# Reading mutations in a minibinder against a spore coat protein U domain

The target is a spore coat protein U domain-containing protein from Alphaproteobacteria.

Target sequence: MQLSKVAALALIASCPSLLSVSRAAAVSECSISGTLADWGENSTADIDLTSGGSCQLPIKIRGTVSGSDISQKPSHGKLKRLNLSTFEYKAKAKYKGSDTFAIKATGQGPTASGTSVITVHATIK

Starting minibinder: QPYYTEEQLRRAEEALYRFQDEAFAAMFAGLASAAEFRRYNRIDEEMDRLIREMRRALRRQRRRAAQ

Computed backbone of the complex, before any changes:
């Protein structure tokens, strides 16, 4: 096996600076956590971001999204749909505290199909 | 306009579900780096978009065949 192929793989695997940066708390735009759900089940997600920051929020339900909309607008930021499966929340500049919003999505997956409401709780620092 | 079969759609759906079984588990367990998280989301969105396009095309094909 040629040394260049092995060295290239080793360099990729041993580049810890990218992993360190990417694992920092409040990664560049936001950090996202939540519970896995299926279509027909409601769920929650939690996001952490800074004042004036933005967070891209993909819908994480197995399968495909056939429709989506905002079902509860945020009070301290703006929420917009980028496409059927992805939303963007932008926290108001200089606001620190909490916010809540919700997305209603319809889709189909291998185990269920239907409508789900995802409630998002934001902590803005 | 692209032509698709029901079998092609079913295979694409199965490929998406297999991808999601691994990717979503990694992301929810906190095991994905930020770069991996973004990459998984891009792949998932691209496959979702393709499947929606296939479904639209198959509906048109069925409508044309019925007229």
């Amino acid at each position: 096996m040629q040394l260049s192929k092995v060295a290239a793989l080793a360099l990729i695997a041993s580049c810890p600076s990218l992993l360190s940066v990417s694992r920092a708390a409040a990664v560049s735009e936001c950090s996202i956590s939540g519970t896995l759900a299926d279509w027909g089940e409601n769920s929650t997600a939690d996001i952490d971001l800074t004042s004036g920051g933005s967070c891209q929020l993909p819908i994480k339900i197995r399968g495909t999204v056939s429709g989506s909309d905002i079902s509860q607008k945020p009070s301290h930021g703006k929420l917009k749909r980028l496409n059927l499966s992805t939303f963007e929340y932008k926290a108001k500049a200089k606001y620190k505290g909490s916010d809540t919003f919700a997305i209603k999505a319809t889709g189909q997956g291998p185990t269920a199909s239907g409508t789900s409401v995802i409630t998002v709780h934001a902590t803005i620092k | 306009q692209p032509y698709y079969t029901e079998e092609q759609l079913r295979r694409a759906e199965e490929a998406l579900y297999r991808f999601q079984d691994e990717a979503f588990a990694a992301m929810f367990a906190g095991l994905a780096s930020a770069a991996e998280f973004r990459r998984y989301n891009r792949i998932d969105e691209e496959m979702d978009r393709l499947i929606r396009e296939m479904r639209r095309a198959l509906r048109r094909q069925r409508r044309r065949a019925a007229q």

Every structure here is a prediction, and every verdict on binding comes from a computed score for the interface, not from a measurement.

## Candidate 1

Q: In the binder's first helix, E13 has no steady contact, while Q20 packs against target R62 and hydrogen-bonds to the backbone of target G63. What does E13Q/Q20T do?

A: It scores far below the starting design, which remains the parent, the best design so far. No reliable pose emerges. Threonine may be too short to reach that backbone, though the two mutations cannot be judged separately.

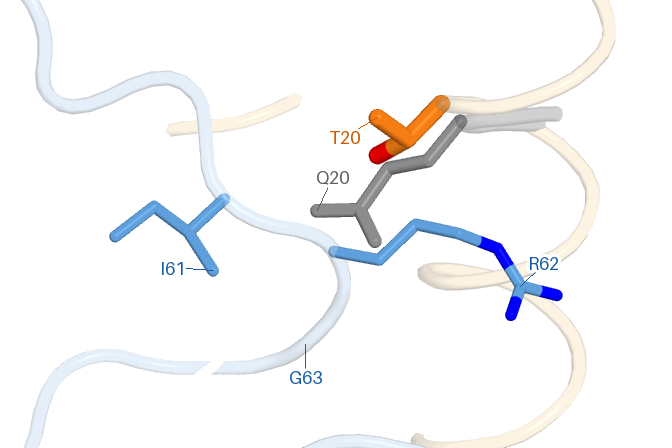
Q20T near target I61, R62 and G63, with the old side chain gray, the new one orange and target residues blue. Each close-up shows one of several predicted models, with close polar atoms joined by dashes; the text follows the consensus of the predictions, so the two can differ.

## Candidate 2

Q: R55, in the binder's second helix, hydrogen-bonds to target T64 and rests against target Q108. How does R55H compare?

A: It ranks lower and is dropped. The model cannot place it confidently. Histidine can form hydrogen bonds, but probably lacks the reach of arginine's long, flexible side chain.

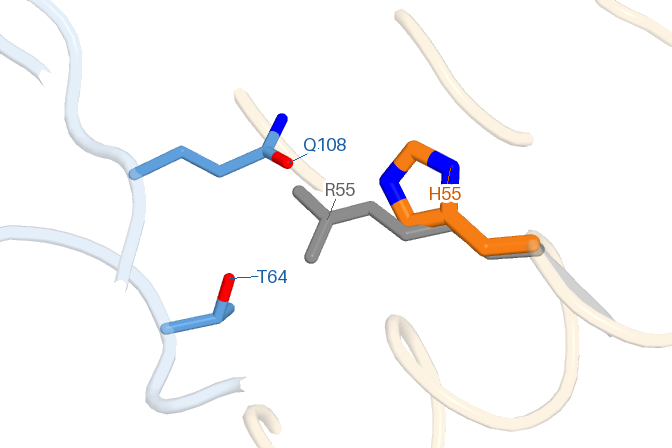
R55H beside target T64 and Q108.

## Candidate 3

Q: Binder F24, in the first helix, lies against target K60, and binder F37, in the second, against target I32. What follows from F24A/F37Q?

A: The pair is predicted to improve binding and becomes the parent. The pose shifts: A24 packs against target L36, while Q37 has no steady partner. Shedding bulk may let the helices settle more comfortably, but neither mutation can take the credit alone.

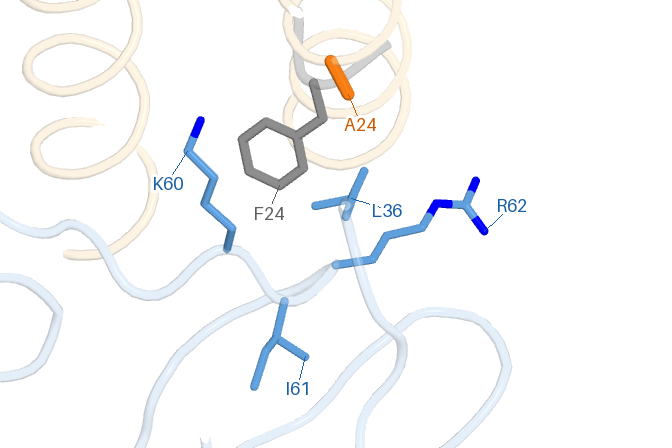
F24A with target L36, K60, I61 and R62.

## Candidate 4

Q: Binder A24 now meets target L36, and binder R55 packs against and hydrogen-bonds to target T64. Where does A24D/R55Y rank?

A: Far lower than the parent, which stays. There is no trustworthy pose to inspect. Aspartate would put a charge beside a hydrophobic leucine, and tyrosine cannot copy arginine's shape, so either could be responsible.

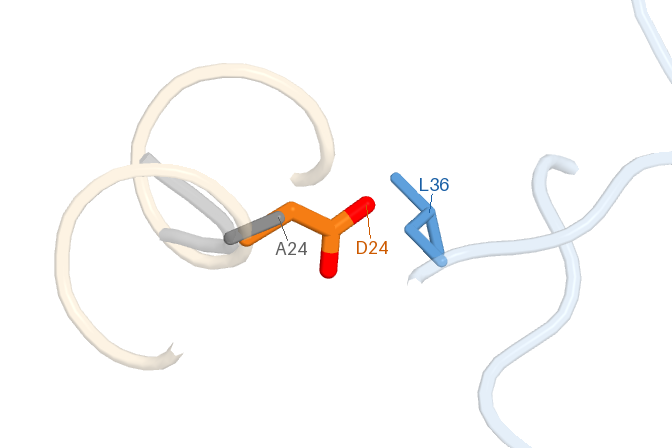
A24D next to target L36.

## Candidate 5

Q: L16, in the binder's first helix, only grazes target G63 and T64, while binder R55 bonds to that same threonine. What is the effect of L16H/R55T?

A: The predicted effect is strongly negative, and the parent is kept. With no dependable pose and two mutations at once, this result alone cannot show which matters.

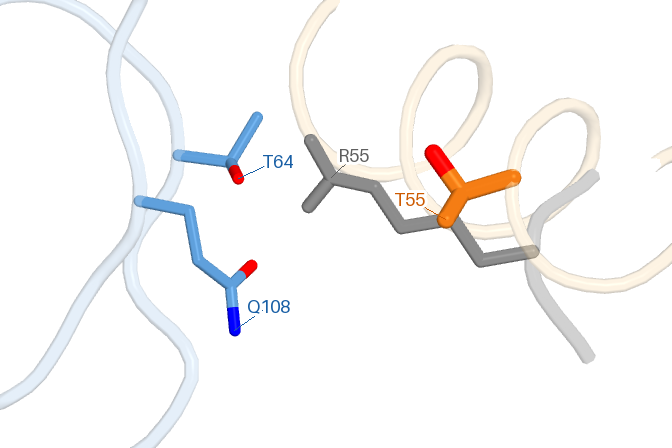
R55T near target T64 and Q108.

## Candidate 6

Q: What about R55T by itself, replacing the binder arginine that bonds to target T64 while leaving binder L16 in place?

A: It too scores far below the parent and is discarded, again without a convincing pose. R55T is therefore enough to produce a large drop, and L16H remains unjudged. Threonine is polar but presumably too short to span the gap.

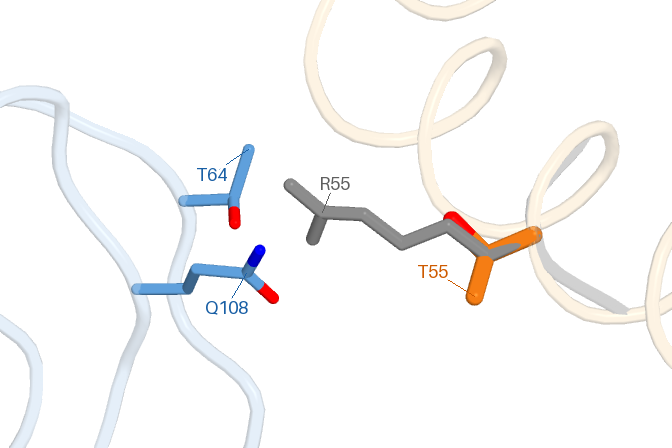
R55T shown with target T64 and Q108.

## Candidate 7

Q: In the binder's first helix, Y17 covers target G63, G109 and P110, and F28 lies on target G34 and T35. How does Y17D/F28L fare?

A: It is greatly inferior by the score, so both rings stay. Its placement is uncertain. Glycine leaves backbone exposed for a flat ring to lie on, and smaller side chains may cover these loops poorly.

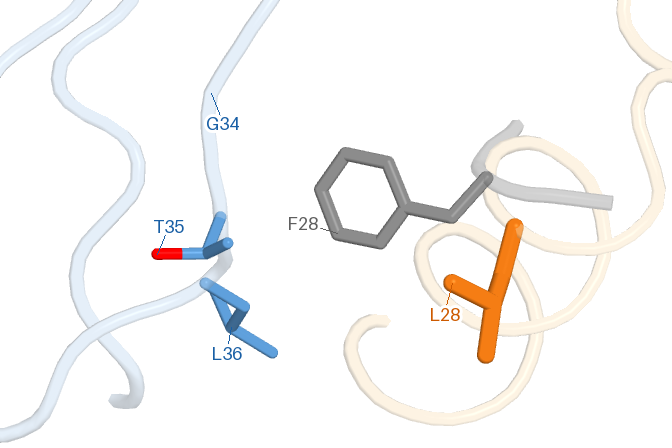
F28L by target G34, T35 and L36.

## Candidate 8

Q: Binder Q20 touches target R62 and bonds to the backbone of target G63, and binder R55 bonds to target T64. What happens with Q20A/R55N?

A: This candidate is predicted to impair binding severely and is set aside. No clear pose is found. Alanine has no side-chain hydrogen bond to offer and asparagine is much shorter than arginine, so both contacts may be lost.

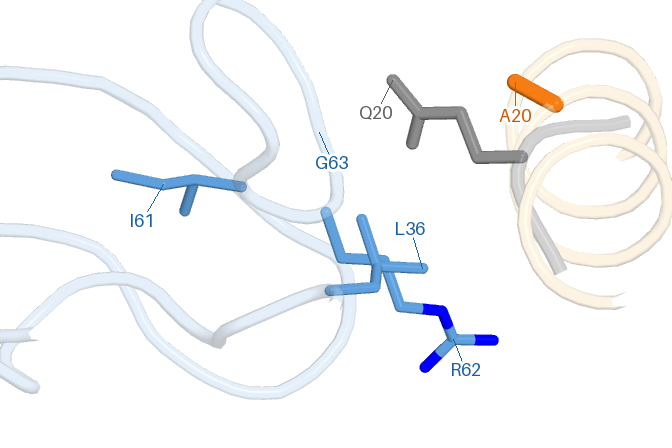
Q20A among target L36, I61, R62 and G63.

## Candidate 9

Q: Binder E13 just brushes target Q108, and R38, in the binder's second helix, has no steady contact. What comes of E13K/R38G?

A: It ranks much lower, with no settled pose, and the parent stands. The old contacts do not explain this. Glycine may destabilize the helix, or the charge reversal may be unfavorable.

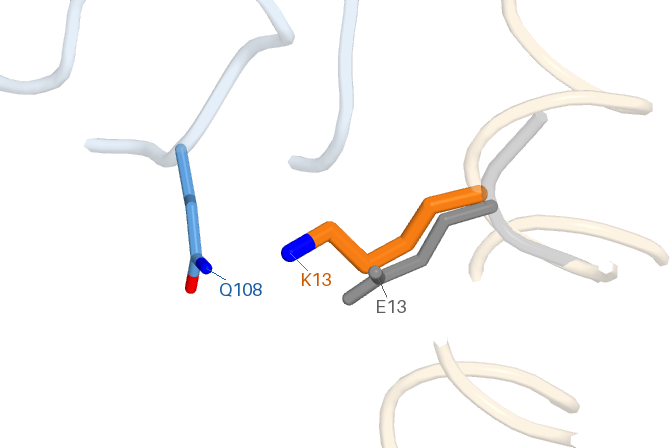
E13K close to target Q108.

## Candidate 10

Q: D48, in the binder's second helix, packs against target T64 and hydrogen-bonds to the backbone of target V65. What does D48Q change?

A: It scores far above the parent and replaces it. Q48 keeps both contacts and also bonds to the backbone of target G63. Elsewhere, binder L16 settles on target G63, binder R38 meets target Q56, and binder R52 bonds to the backbone of target V65.

Glutamine is longer and neutral, and it can donate as well as accept hydrogen bonds. That probably suits exposed backbone better than aspartate, whose charged side chain only accepts them.

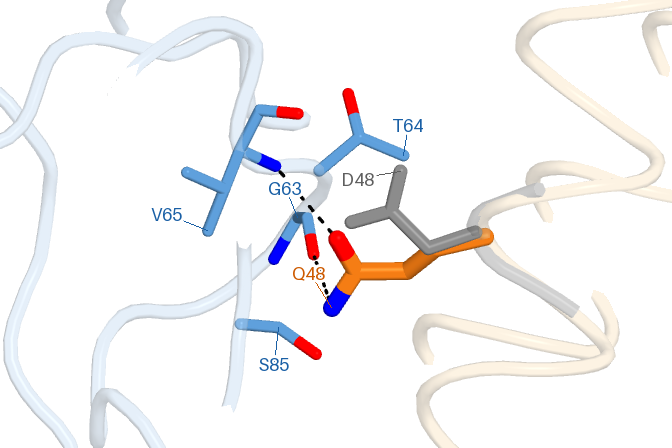
D48Q with target G63, T64, V65 and S85.

## Candidate 11

Q: Binder L16 packs against target G63, and binder R55 reaches target T64 and Q108. How does L16Y/R55W compare?

A: The predicted effect is negative and large, so neither mutation is kept. Y16 lies on target T64, but W55 finds no steady partner. Binder Q20 gains contacts along target I61 to G63, while binder R38 leaves target Q56 and binder Q48 loses its bond to target G63. Bulk apparently does not replace arginine's polar tip, though Y16 may share the blame.

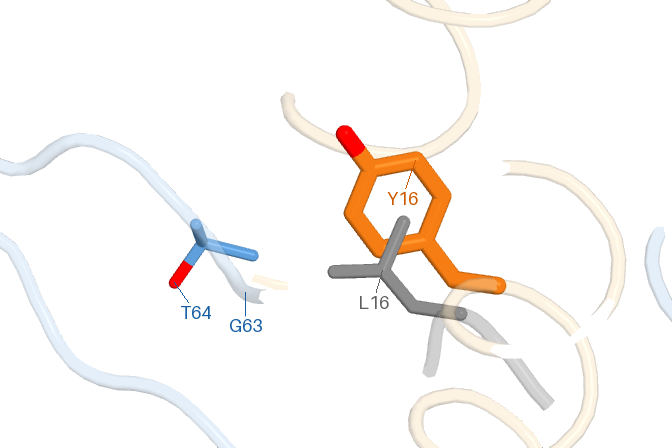
L16Y beside target G63 and T64.

## Candidate 12

Q: R55A trims the binder side chain that meets target T64 and Q108 to a methyl group. Where does it rank?

A: Far lower, leaving the parent in place. A55 makes no lasting contact and the pose shifts. Binder Y17, Q20 and A34 pick up target G109, R62 and E29 respectively, while binder R38 loses target Q56. The new contacts do not compensate, suggesting that R55 anchors this end of the helix.

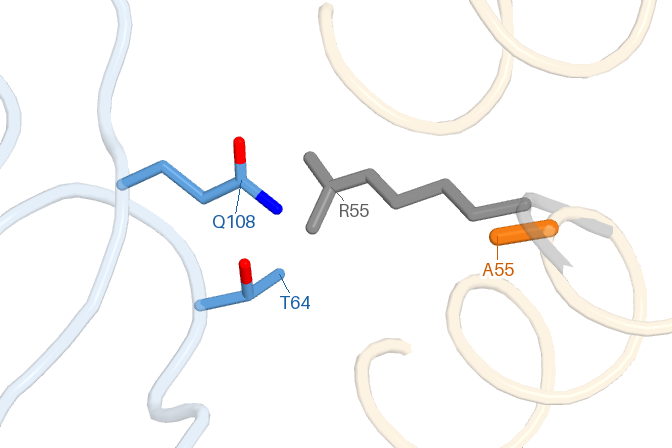
R55A facing target T64 and Q108.

## Candidate 13

Q: L50, in the binder's second helix, packs against K5 and L9 near the target's N-terminus. What does L50F do?

A: It scores about level with the parent, which is retained. F50 has no steady contact with the target, so the leucine's packing seems to contribute little.

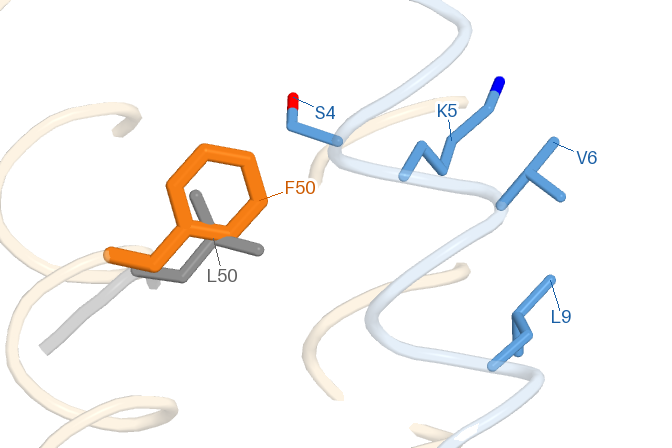
L50F near target S4, K5, V6 and L9.

## Candidate 14

Q: Binder R38 rests on target Q56, and binder R55 engages target T64 and Q108. What is the result of R38N/R55K?

A: By the score it is far inferior, and it is dropped. N38 and K55 only skim those partners, and binder Q48 loses its bond to target G63. Lysine keeps the charge but not the bond to target T64, hinting that arginine's broad guanidinium group matters, although R38N may contribute.

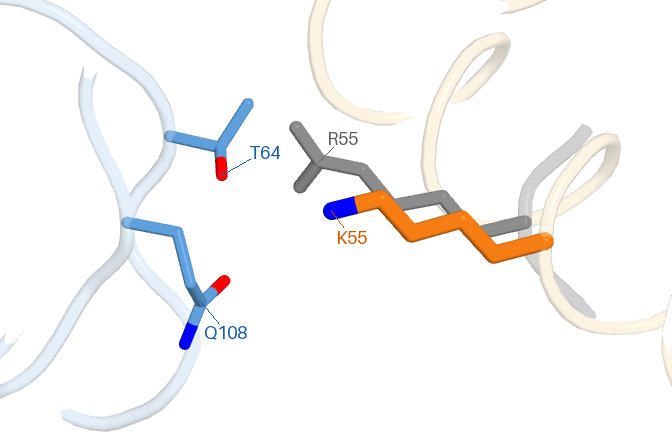
R55K alongside target T64 and Q108.

## Candidate 15

Q: How does L50Y fare, placing a ring with a hydroxyl where binder L50 touches target K5 and L9?

A: Its rank is essentially unchanged, and the parent stays. Y50 has no steady partner. In a shifted pose, binder M27 meets target I32, binder F28 meets target S33 and binder N41 bonds to target Q56, while binder Q48 loses its bond to target G63. Position 50 again appears tolerant.

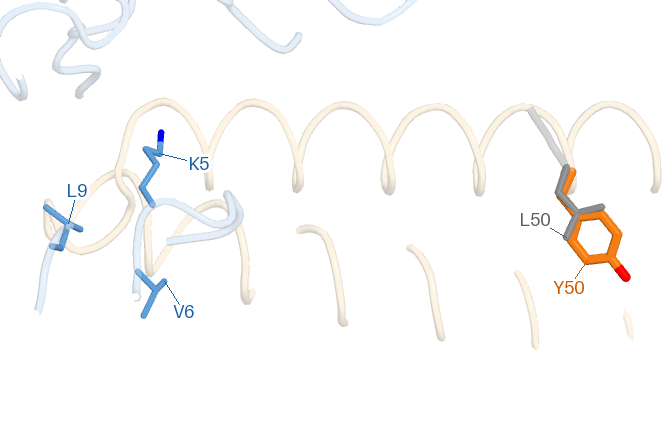
L50Y with target K5, V6 and L9.

## Candidate 16

Q: D21, in the binder's first helix, forms a salt bridge with target R62. A34, early in the second, lightly touches target S28 and E29. What follows from D21E/A34N?

A: It ranks higher and becomes the parent. E21 keeps the salt bridge and also packs against target L36. N34 hydrogen-bonds to target S28 and to the backbone of target E29 and C30. Binder E22, M27 and F28 gain target L19, P58 and I32 respectively, while binder Q48 loses its bond to target G63 and binder R52 leaves target L84.

Glutamate's extra reach and asparagine's fit to an open loop are both plausible causes, and neither is tested alone.

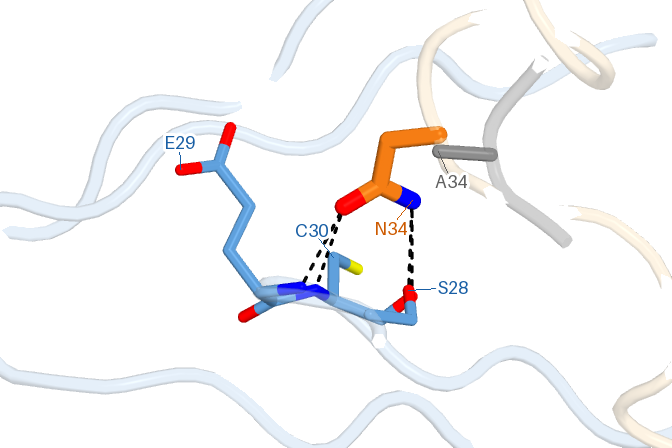
A34N at target S28, E29 and C30.

## Candidate 17

Q: Binder Y17 lies on target G63 and P110, and binder F28 spans target I32 through T35 as well as K60. What is the effect of Y17M/F28V?

A: It is predicted to impair binding greatly and is not kept. No pose is well supported. These replacements are hydrophobic, so the drop suggests that at least one site needs the breadth of a ring.

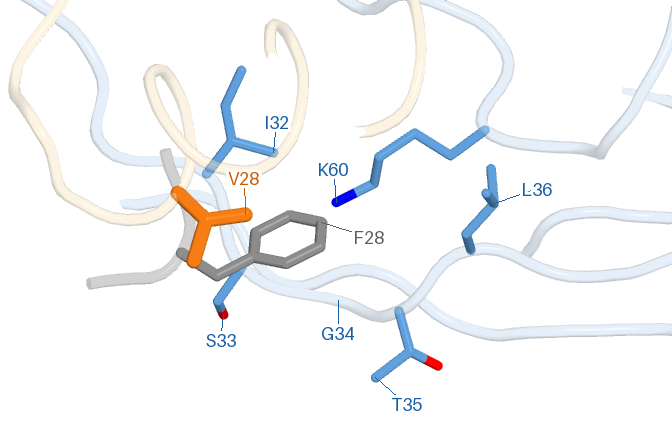
F28V among target I32, S33, G34, T35, L36 and K60.

## Candidate 18

Q: R52, in the binder's second helix, hydrogen-bonds to the backbone of target V65. How does R52Q compare?

A: The predicted effect is about neutral, and the parent remains. Q52 only grazes target T64 and V65. The binder also loses hydrogen bonds from its G30 to target A26 and from its E45 to target S85, along with the packing of its N34 on target S28. These contacts seem dispensable here.

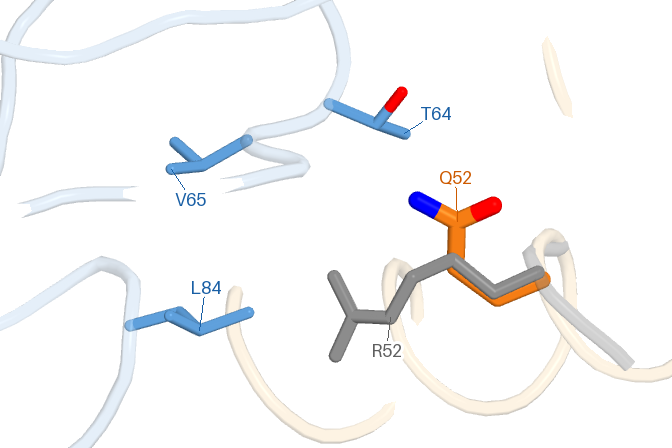
R52Q near target T64, V65 and L84.

## Candidate 19

Q: A15, in the binder's first helix, has no steady contact, and R49, in its second, only brushes target N83. What does A15V/R49Y do?

A: It scores much the same as the parent and is not adopted. Neither new residue holds a target contact, and binder Y40 slips off target L19. Both positions are probably peripheral.

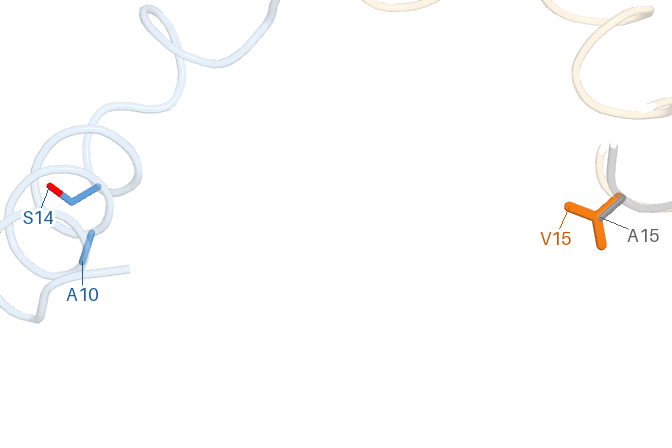
A15V with target A10 and S14.

## What this target wants from a binder

The best design is candidate 16, which carries D21E/F24A/A34N/F37Q/D48Q. It ranks far higher than the starting design, and its interface is predicted with confidence.

Final sequence: QPYYTEEQLRRAEEALYRFQEEAAAAMFAGLASNAEQRRYNRIDEEMQRLIREMRRALRRQRRRAAQ

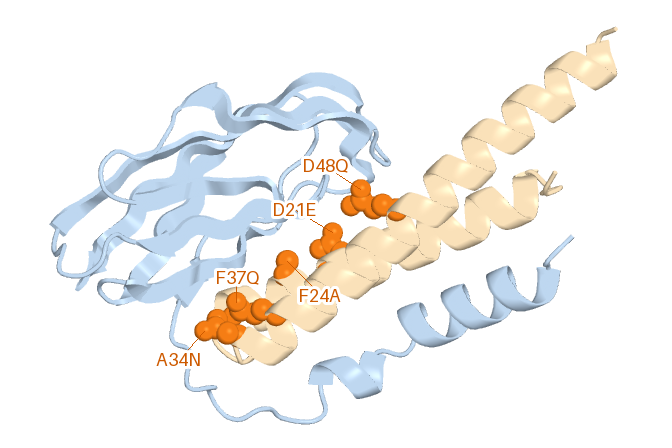
The final complex, with the target pale blue, the binder pale orange and side chains that differ from the start as orange spheres.

The predictions most clearly favor long polar side chains facing target G63 to V65. Binder position 48 does much better with glutamine than aspartate, bonding to the backbone of target V65. Position 55 wants arginine, which in the final model bonds to target T64 and Q108: every candidate replacing it ranks lower, including three single mutations.

The remaining preferences rest on paired mutations and are less certain. On the binder, they favor Q20 for the backbone of target G63, an aromatic Y17 over target G63 and P110, and an aromatic F28 across target I32 to T35. They also favor a small A24 beside target L36 together with a polar Q37, and an acidic E21 at target R62 together with N34 bonding to the target's S28 to C30 stretch.

Binder positions 15, 49, 50 and 52 tolerate the changes tried, without gain. Above all, the predictions argue against replacing binder R55. More tentatively, they warn against shortening binder Q20, removing the rings at 17 and 28, putting a charge at 24, or combining a charge reversal at 13 with a mid-helix glycine at 38.